Mutating a nanobody against a GIY-YIG domain protein

The target is a GIY-YIG domain-containing protein from the Patescibacteria group, possibly a single domain of it: MYYVYLLKSVRKPERIYIGSTKDLKKRLQEHNSNKSHFTKNYSPWELIYYEAYKSEKDARVRESKLKQHGKGKQELKKRLLFSLQKGAG

The binder starts as this nanobody of 122 residues: QVQLVESGGGLVQAGGSLRLSCAASGFSFDIQLTAWFRRAPGKEREFVAAITVSGGRTFYTDSVKGRFTISRDHAKNTVSLQMNSLRPEDTAVYYCAAQAAREDDPILKWYWGQGTRVTVSA

Numbering runs sequentially along each chain and follows no antibody scheme. The site on the target includes a helical stretch bearing K25, L28 and N32, a strand running from W45 to Y50, and loops carrying V10, R11, N34, S43 and P44. At the start, the binder's CDR3 lies against the helix and strand, CDR1 and CDR2 meet around target P44, and framework residues F37 and F47 cover target V10.

All structures and binding effects described here are computed, not measured. Each variant is made from and compared with the reference, meaning the best design so far.

Q: Binder R57, in CDR2, lies against target S33 and N34, and hydrogen-bonds to N34 and to the backbone of S33 and K40. What does R57T do?

A: Predicted binding is about unchanged, and the starting design remains the reference. Threonine only grazes target N32 and N34, and binder Q99 and D105 lose hydrogen bonds too. The arginine's bonds may be worth little because water can satisfy the same groups.

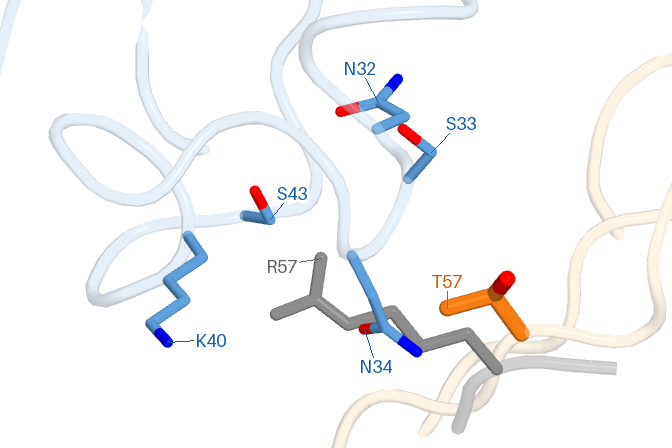
R57T near target N32, S33, N34 and K40, with the old side chain in gray, the new one in orange and target residues in blue. Throughout, dashed lines are the polar contacts of just the one model drawn; only those that persist from model to model count as bonds in the text.

Q: How does R57Q fare, with a neutral amide replacing the arginine that reaches target S33, N34 and K40?

A: It comes out roughly level in silico and is not kept. Glutamine still touches and hydrogen-bonds to target N34, while the backbone of binder R102 gains a bond to target K25. A positive charge appears unnecessary here.

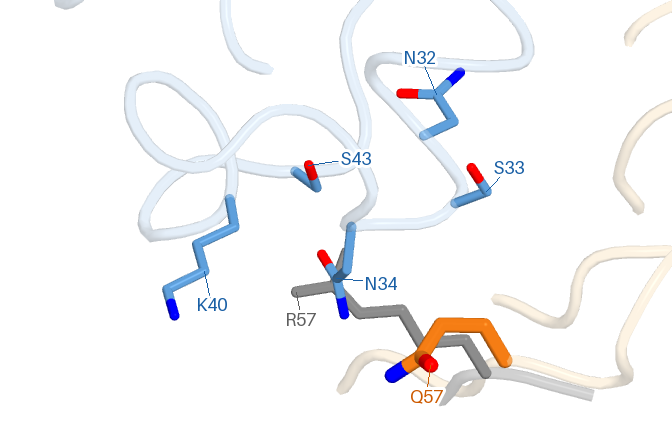
R57Q beside target S33, N34 and K40.

Q: Binder F59, also in CDR2, rests on target S43 and P44. What happens when F59Y adds a hydroxyl to the ring?

A: The variant underperforms in silico. The calculation settles on no reliable placement for it, so its contacts are unknown. There may be too little room for a longer side chain.

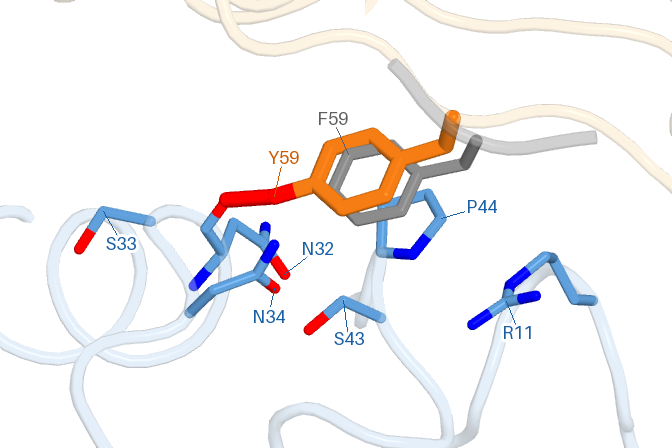
F59Y with target R11, S43 and P44.

Q: Binder A50 in CDR2 only brushes target P44. What comes of the much larger side chain in A50F?

A: The mutation is predicted to be harmless, with no clear gain, and is left behind. The ring lies on target S43 and P44, but binder L33 leaves target P44 and binder F59 leaves target S43, each touching other residues instead. One set of contacts seems to be traded for another.

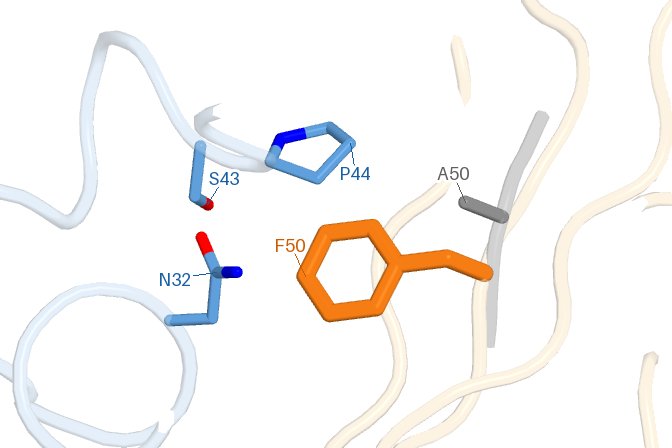
A50F next to target N32, S43 and P44.

Q: Suppose F59S removes the binder ring that sits on target S43 and P44. How does the design respond?

A: Predicted binding holds about steady, and the reference stays. Serine hydrogen-bonds to the side chain and backbone of target S43, and binder A50 closes onto target P44. These contacts plausibly make up for the ring, so position 59 accepts this smaller residue more readily than tyrosine.

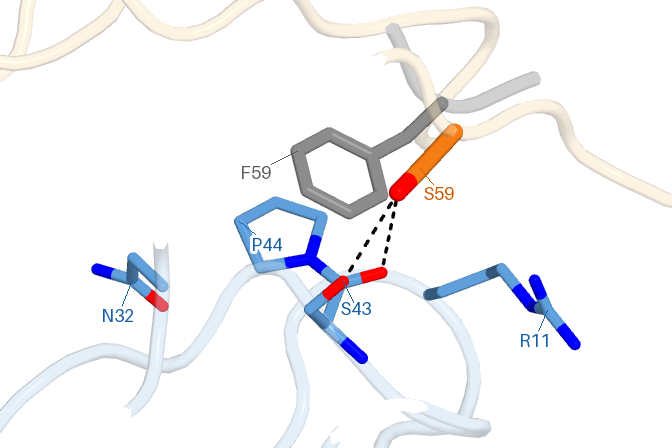
F59S among target R11, N32, S43 and P44.

Q: Binder L33 in CDR1 also leans on target P44. What is the effect of L33Y?

A: It is strongly disfavored by the calculation. No dependable bound arrangement emerges, so we can only suspect that the rigid ring is too large for the space leucine occupies.

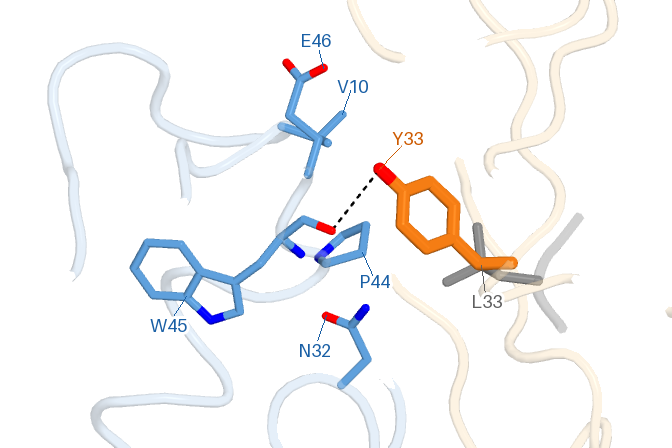
L33Y with target N32, P44, W45 and E46.

Q: In CDR3, binder I107 sits against target L47 and Y50. Does trimming one carbon with I107V matter?

A: Predicted binding is improved, and this variant becomes the reference. Valine keeps both contacts and adds target L24, while binder Q99 gains a hydrogen bond to target N32. The smaller side chain may let the loop settle more closely on this hydrophobic patch.

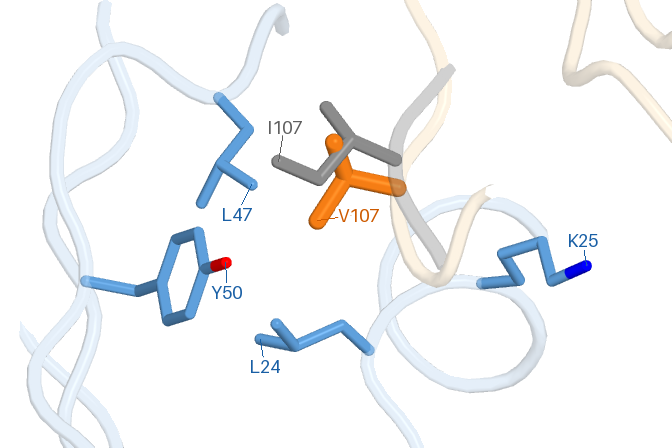
I107V beside target L24, L47 and Y50.

Q: Binder A101 in CDR3 makes only glancing contact with target K25. What follows from A101V?

A: The variant is far inferior by the score. It has no trustworthy modelled placement, so contacts cannot explain the drop. Branching next to the backbone might crowd the target helix or distort the loop.

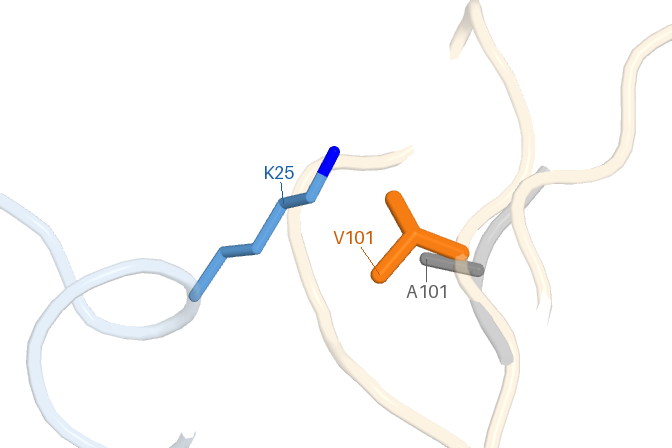
A101V near target K25.

Q: Its neighbour, binder R102, also scarcely reaches target K25. What about R102K, which keeps the charge?

A: The calculation is about indifferent, and arginine stays. Lysine finds no lasting contact with the target, and binder Q99 loses its bond to target N32. The side chain at 102 probably contributes little.

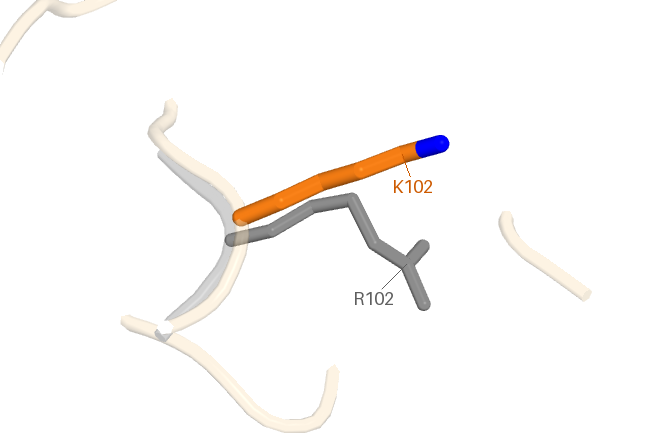
R102K, with no target residue close enough to be drawn.

Q: Binder Q99 in CDR3 hydrogen-bonds to target N32 and the backbone of target W45. How does the aromatic substitution Q99F compare?

A: Predicted binding is reduced. The ring meets target E46 but cannot make those bonds, and binder L33 and V107 come away from target P44 and L47, respectively. Its bulk may push neighbouring contacts apart.

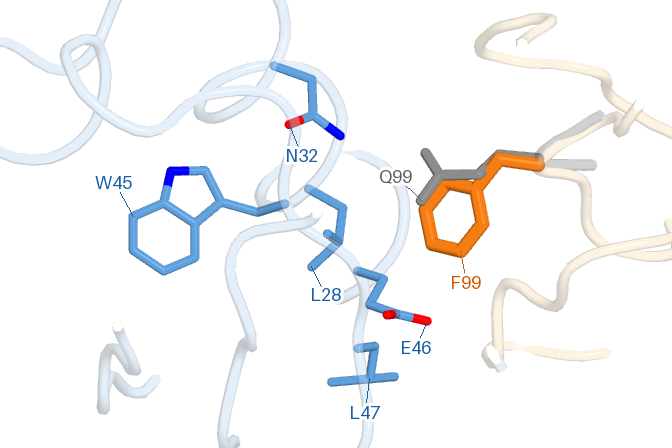
Q99F among target N32, W45, E46 and L47.

Q: L33T puts a smaller, polar residue where the binder's leucine meets target P44. Which way does it go?

A: It is predicted to be harmful. Threonine loses target P44 and only skims target N32, which also loses its bond from binder Q99. Taken with L33Y, this suggests that the position suits a medium-sized hydrophobic side chain.

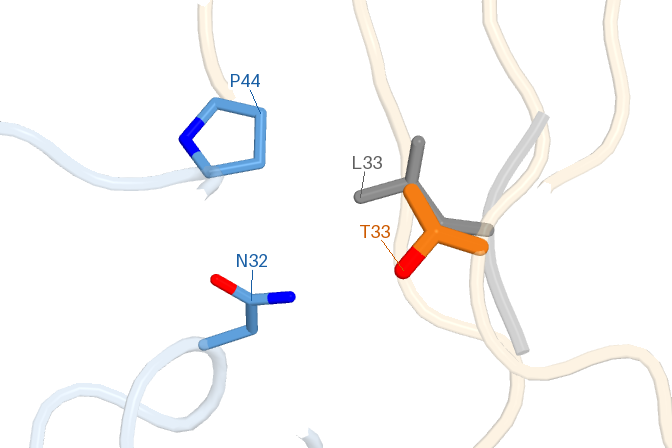
L33T near target N32 and P44.

Q: What if Q99V replaces the binder glutamine, bonded to target N32 and W45, with a short, branched hydrophobic residue?

A: The variant underperforms by a wide margin in silico, and no convincing complex is found. Valine may be too short to reach the target while also crowding its own backbone.

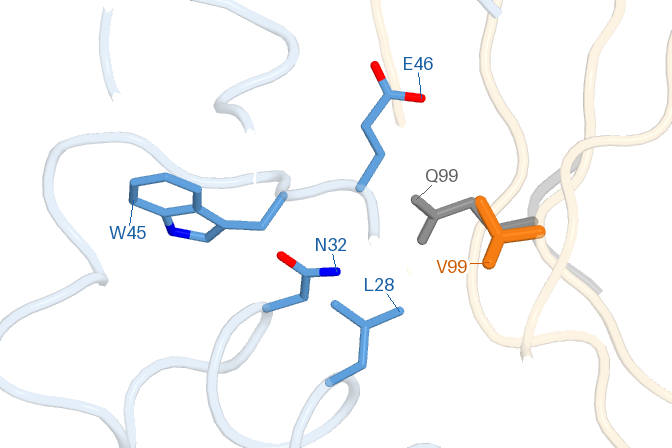
Q99V with target L28, N32, W45 and E46.

Q: Q99N keeps the amide that bonds to target N32 and W45, on a chain one carbon shorter. What is the result?

A: It is disfavored by the calculation. Asparagine holds no consistent target contact, and binder V107 loses target L47. A new salt bridge from binder D30 to target K25 apparently does not compensate. An amide seems to be of little use here without sufficient reach.

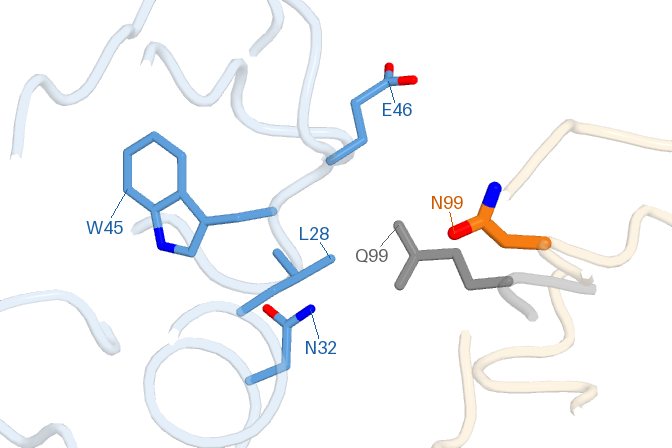
Q99N alongside target L28, N32, W45 and E46.

Q: Q99M exchanges the same glutamine, with its bonds to target N32 and W45, for a flexible nonpolar chain. How does that turn out?

A: It outperforms the reference in silico and is carried forward with I107V. Methionine lies against target L28 and E46, and binder Q32 gains a hydrogen bond to the backbone of target K25. The substitutions at 99 together suggest that a long, slender shape matters more than hydrogen bonding.

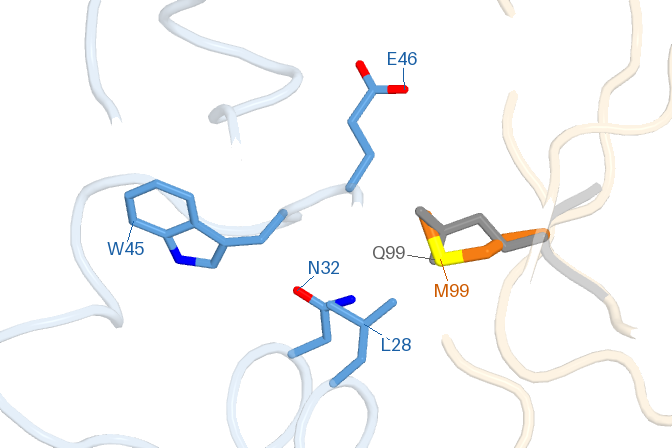
Q99M beside target L28, N32, W45 and E46.

Q: Binder Q32 in CDR1 now bonds to the backbone of target K25 and touches target Q29. What does Q32I bring?

A: The variant is inferior by the score. Isoleucine still touches target Q29 but cannot supply the hydrogen bond. That loss may contribute, although gains elsewhere, including a salt bridge from binder D62 to target K12, leave the explanation uncertain.

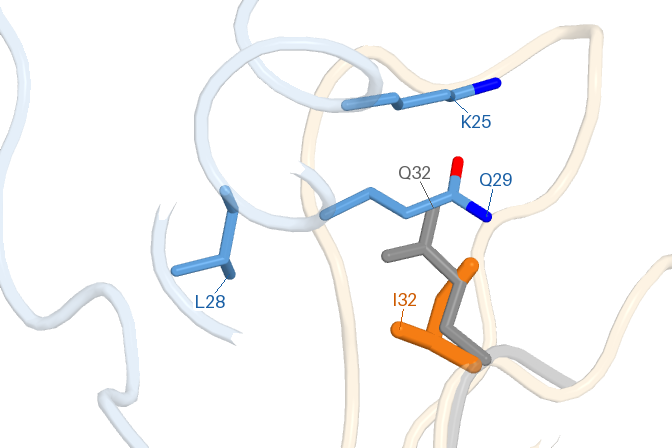
Q32I with target K25, L28 and Q29.

Q: Binder L108 in CDR3 rests against target K25 and L28. What happens with the small, polar residue of L108S?

A: The calculation favors it, and it joins I107V and Q99M in the reference. Serine lies along target E46 and L47, hydrogen-bonding to the backbone of L47 through both its own backbone and its hydroxyl. Binder P106 gains target L24 and Y50, while binder Q32 and D105 give up their bonds to target K25. Removing the leucine appears to let CDR3 shift toward the strand and pair with its edge.

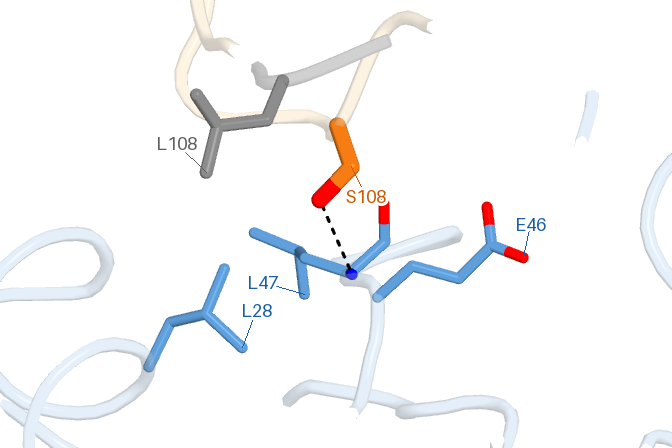
L108S near target L28, E46 and L47, with the old binder laid onto the new pose.

Q: In this arrangement, binder V107 contacts target I48 and Y50. How is V107Y received?

A: Predicted binding is reduced. Tyrosine reaches target L24, L47 and Y50, but binder L33 slips off target P44 and binder R57 loses its bond to target N34. The ring may displace the binder, in keeping with the earlier preference for valine over isoleucine.

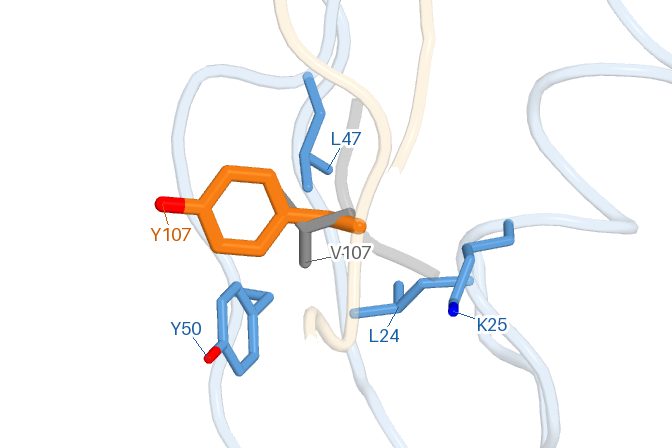
V107Y by target L24, L47 and Y50, with the old binder superimposed on the new pose.

Q: Binder D105 in CDR3 lightly touches target Y50. What does removing its charge with D105N do?

A: The mutation is predicted to be roughly neutral and is not adopted. Asparagine makes the same faint contact, which suggests that this charge matters little.

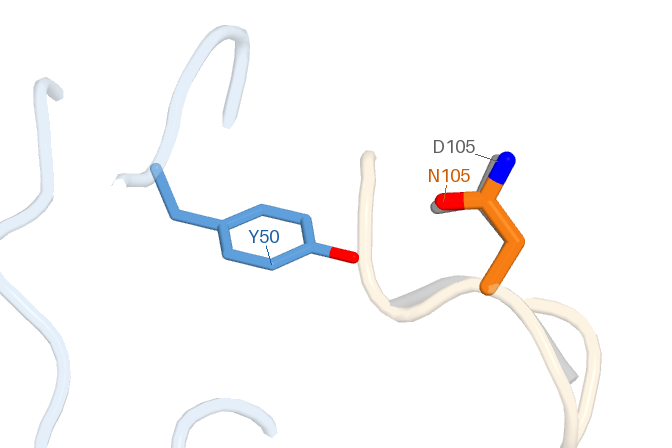
D105N near target Y50.

Q: Binder T52 in CDR2 just reaches target N32. What is the effect of the longer, acidic side chain in T52E?

A: It is predicted to be very harmful. Glutamate touches target N32 just as faintly, and binder R57 no longer lies against target S33, which hardly explains so large a drop. One possibility is the cost of partly burying an unpaired charge.

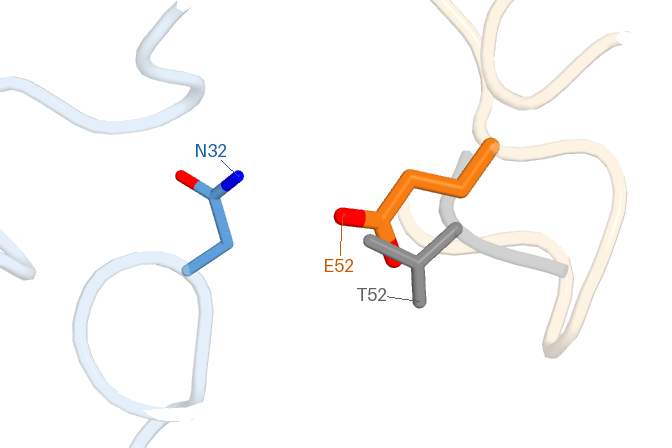
T52E next to target N32.

The best design overall carries I107V, Q99M and L108S. It is far superior to the start by the score, and its interface is predicted with moderate confidence.

Its sequence is: QVQLVESGGGLVQAGGSLRLSCAASGFSFDIQLTAWFRRAPGKEREFVAAITVSGGRTFYTDSVKGRFTISRDHAKNTVSLQMNSLRPEDTAVYYCAAMAAREDDPVSKWYWGQGTRVTVSA

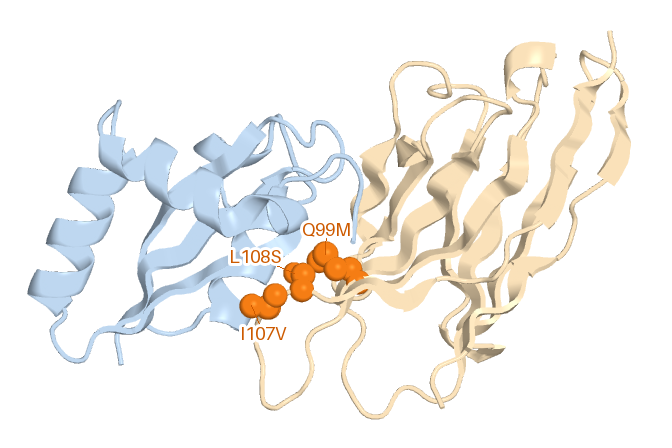
The whole final complex, with the target in pale blue, the binder in pale orange and the side chains changed by Q99M, I107V and L108S as orange spheres.

What the predictions favor against this target is a CDR3 fitted closely to the strand from target E46 to Y50. Binder position 99 does best with a long, flexible methionine against target E46, position 107 with a compact valine on target I48 and Y50, and position 108 with a serine that bonds to the backbone of target L47. Binder P106, W110, F37 and F47, whose roles are untested by mutation, add modelled packing, the proline around target L24 and the aromatic residues around target V10.

Outside CDR3, the predictions favor keeping binder L33 on target P44 and threonine at binder position 52. Binder positions 50, 57, 102 and 105 tolerate the changes tried without clear benefit, and 59 accepts serine as well as phenylalanine. The binder substitutions to avoid, by these calculations, are tyrosine at 33, 59 or 107, threonine at 33, isoleucine at 32, glutamate at 52, valine at 101, and short or aromatic side chains at 99.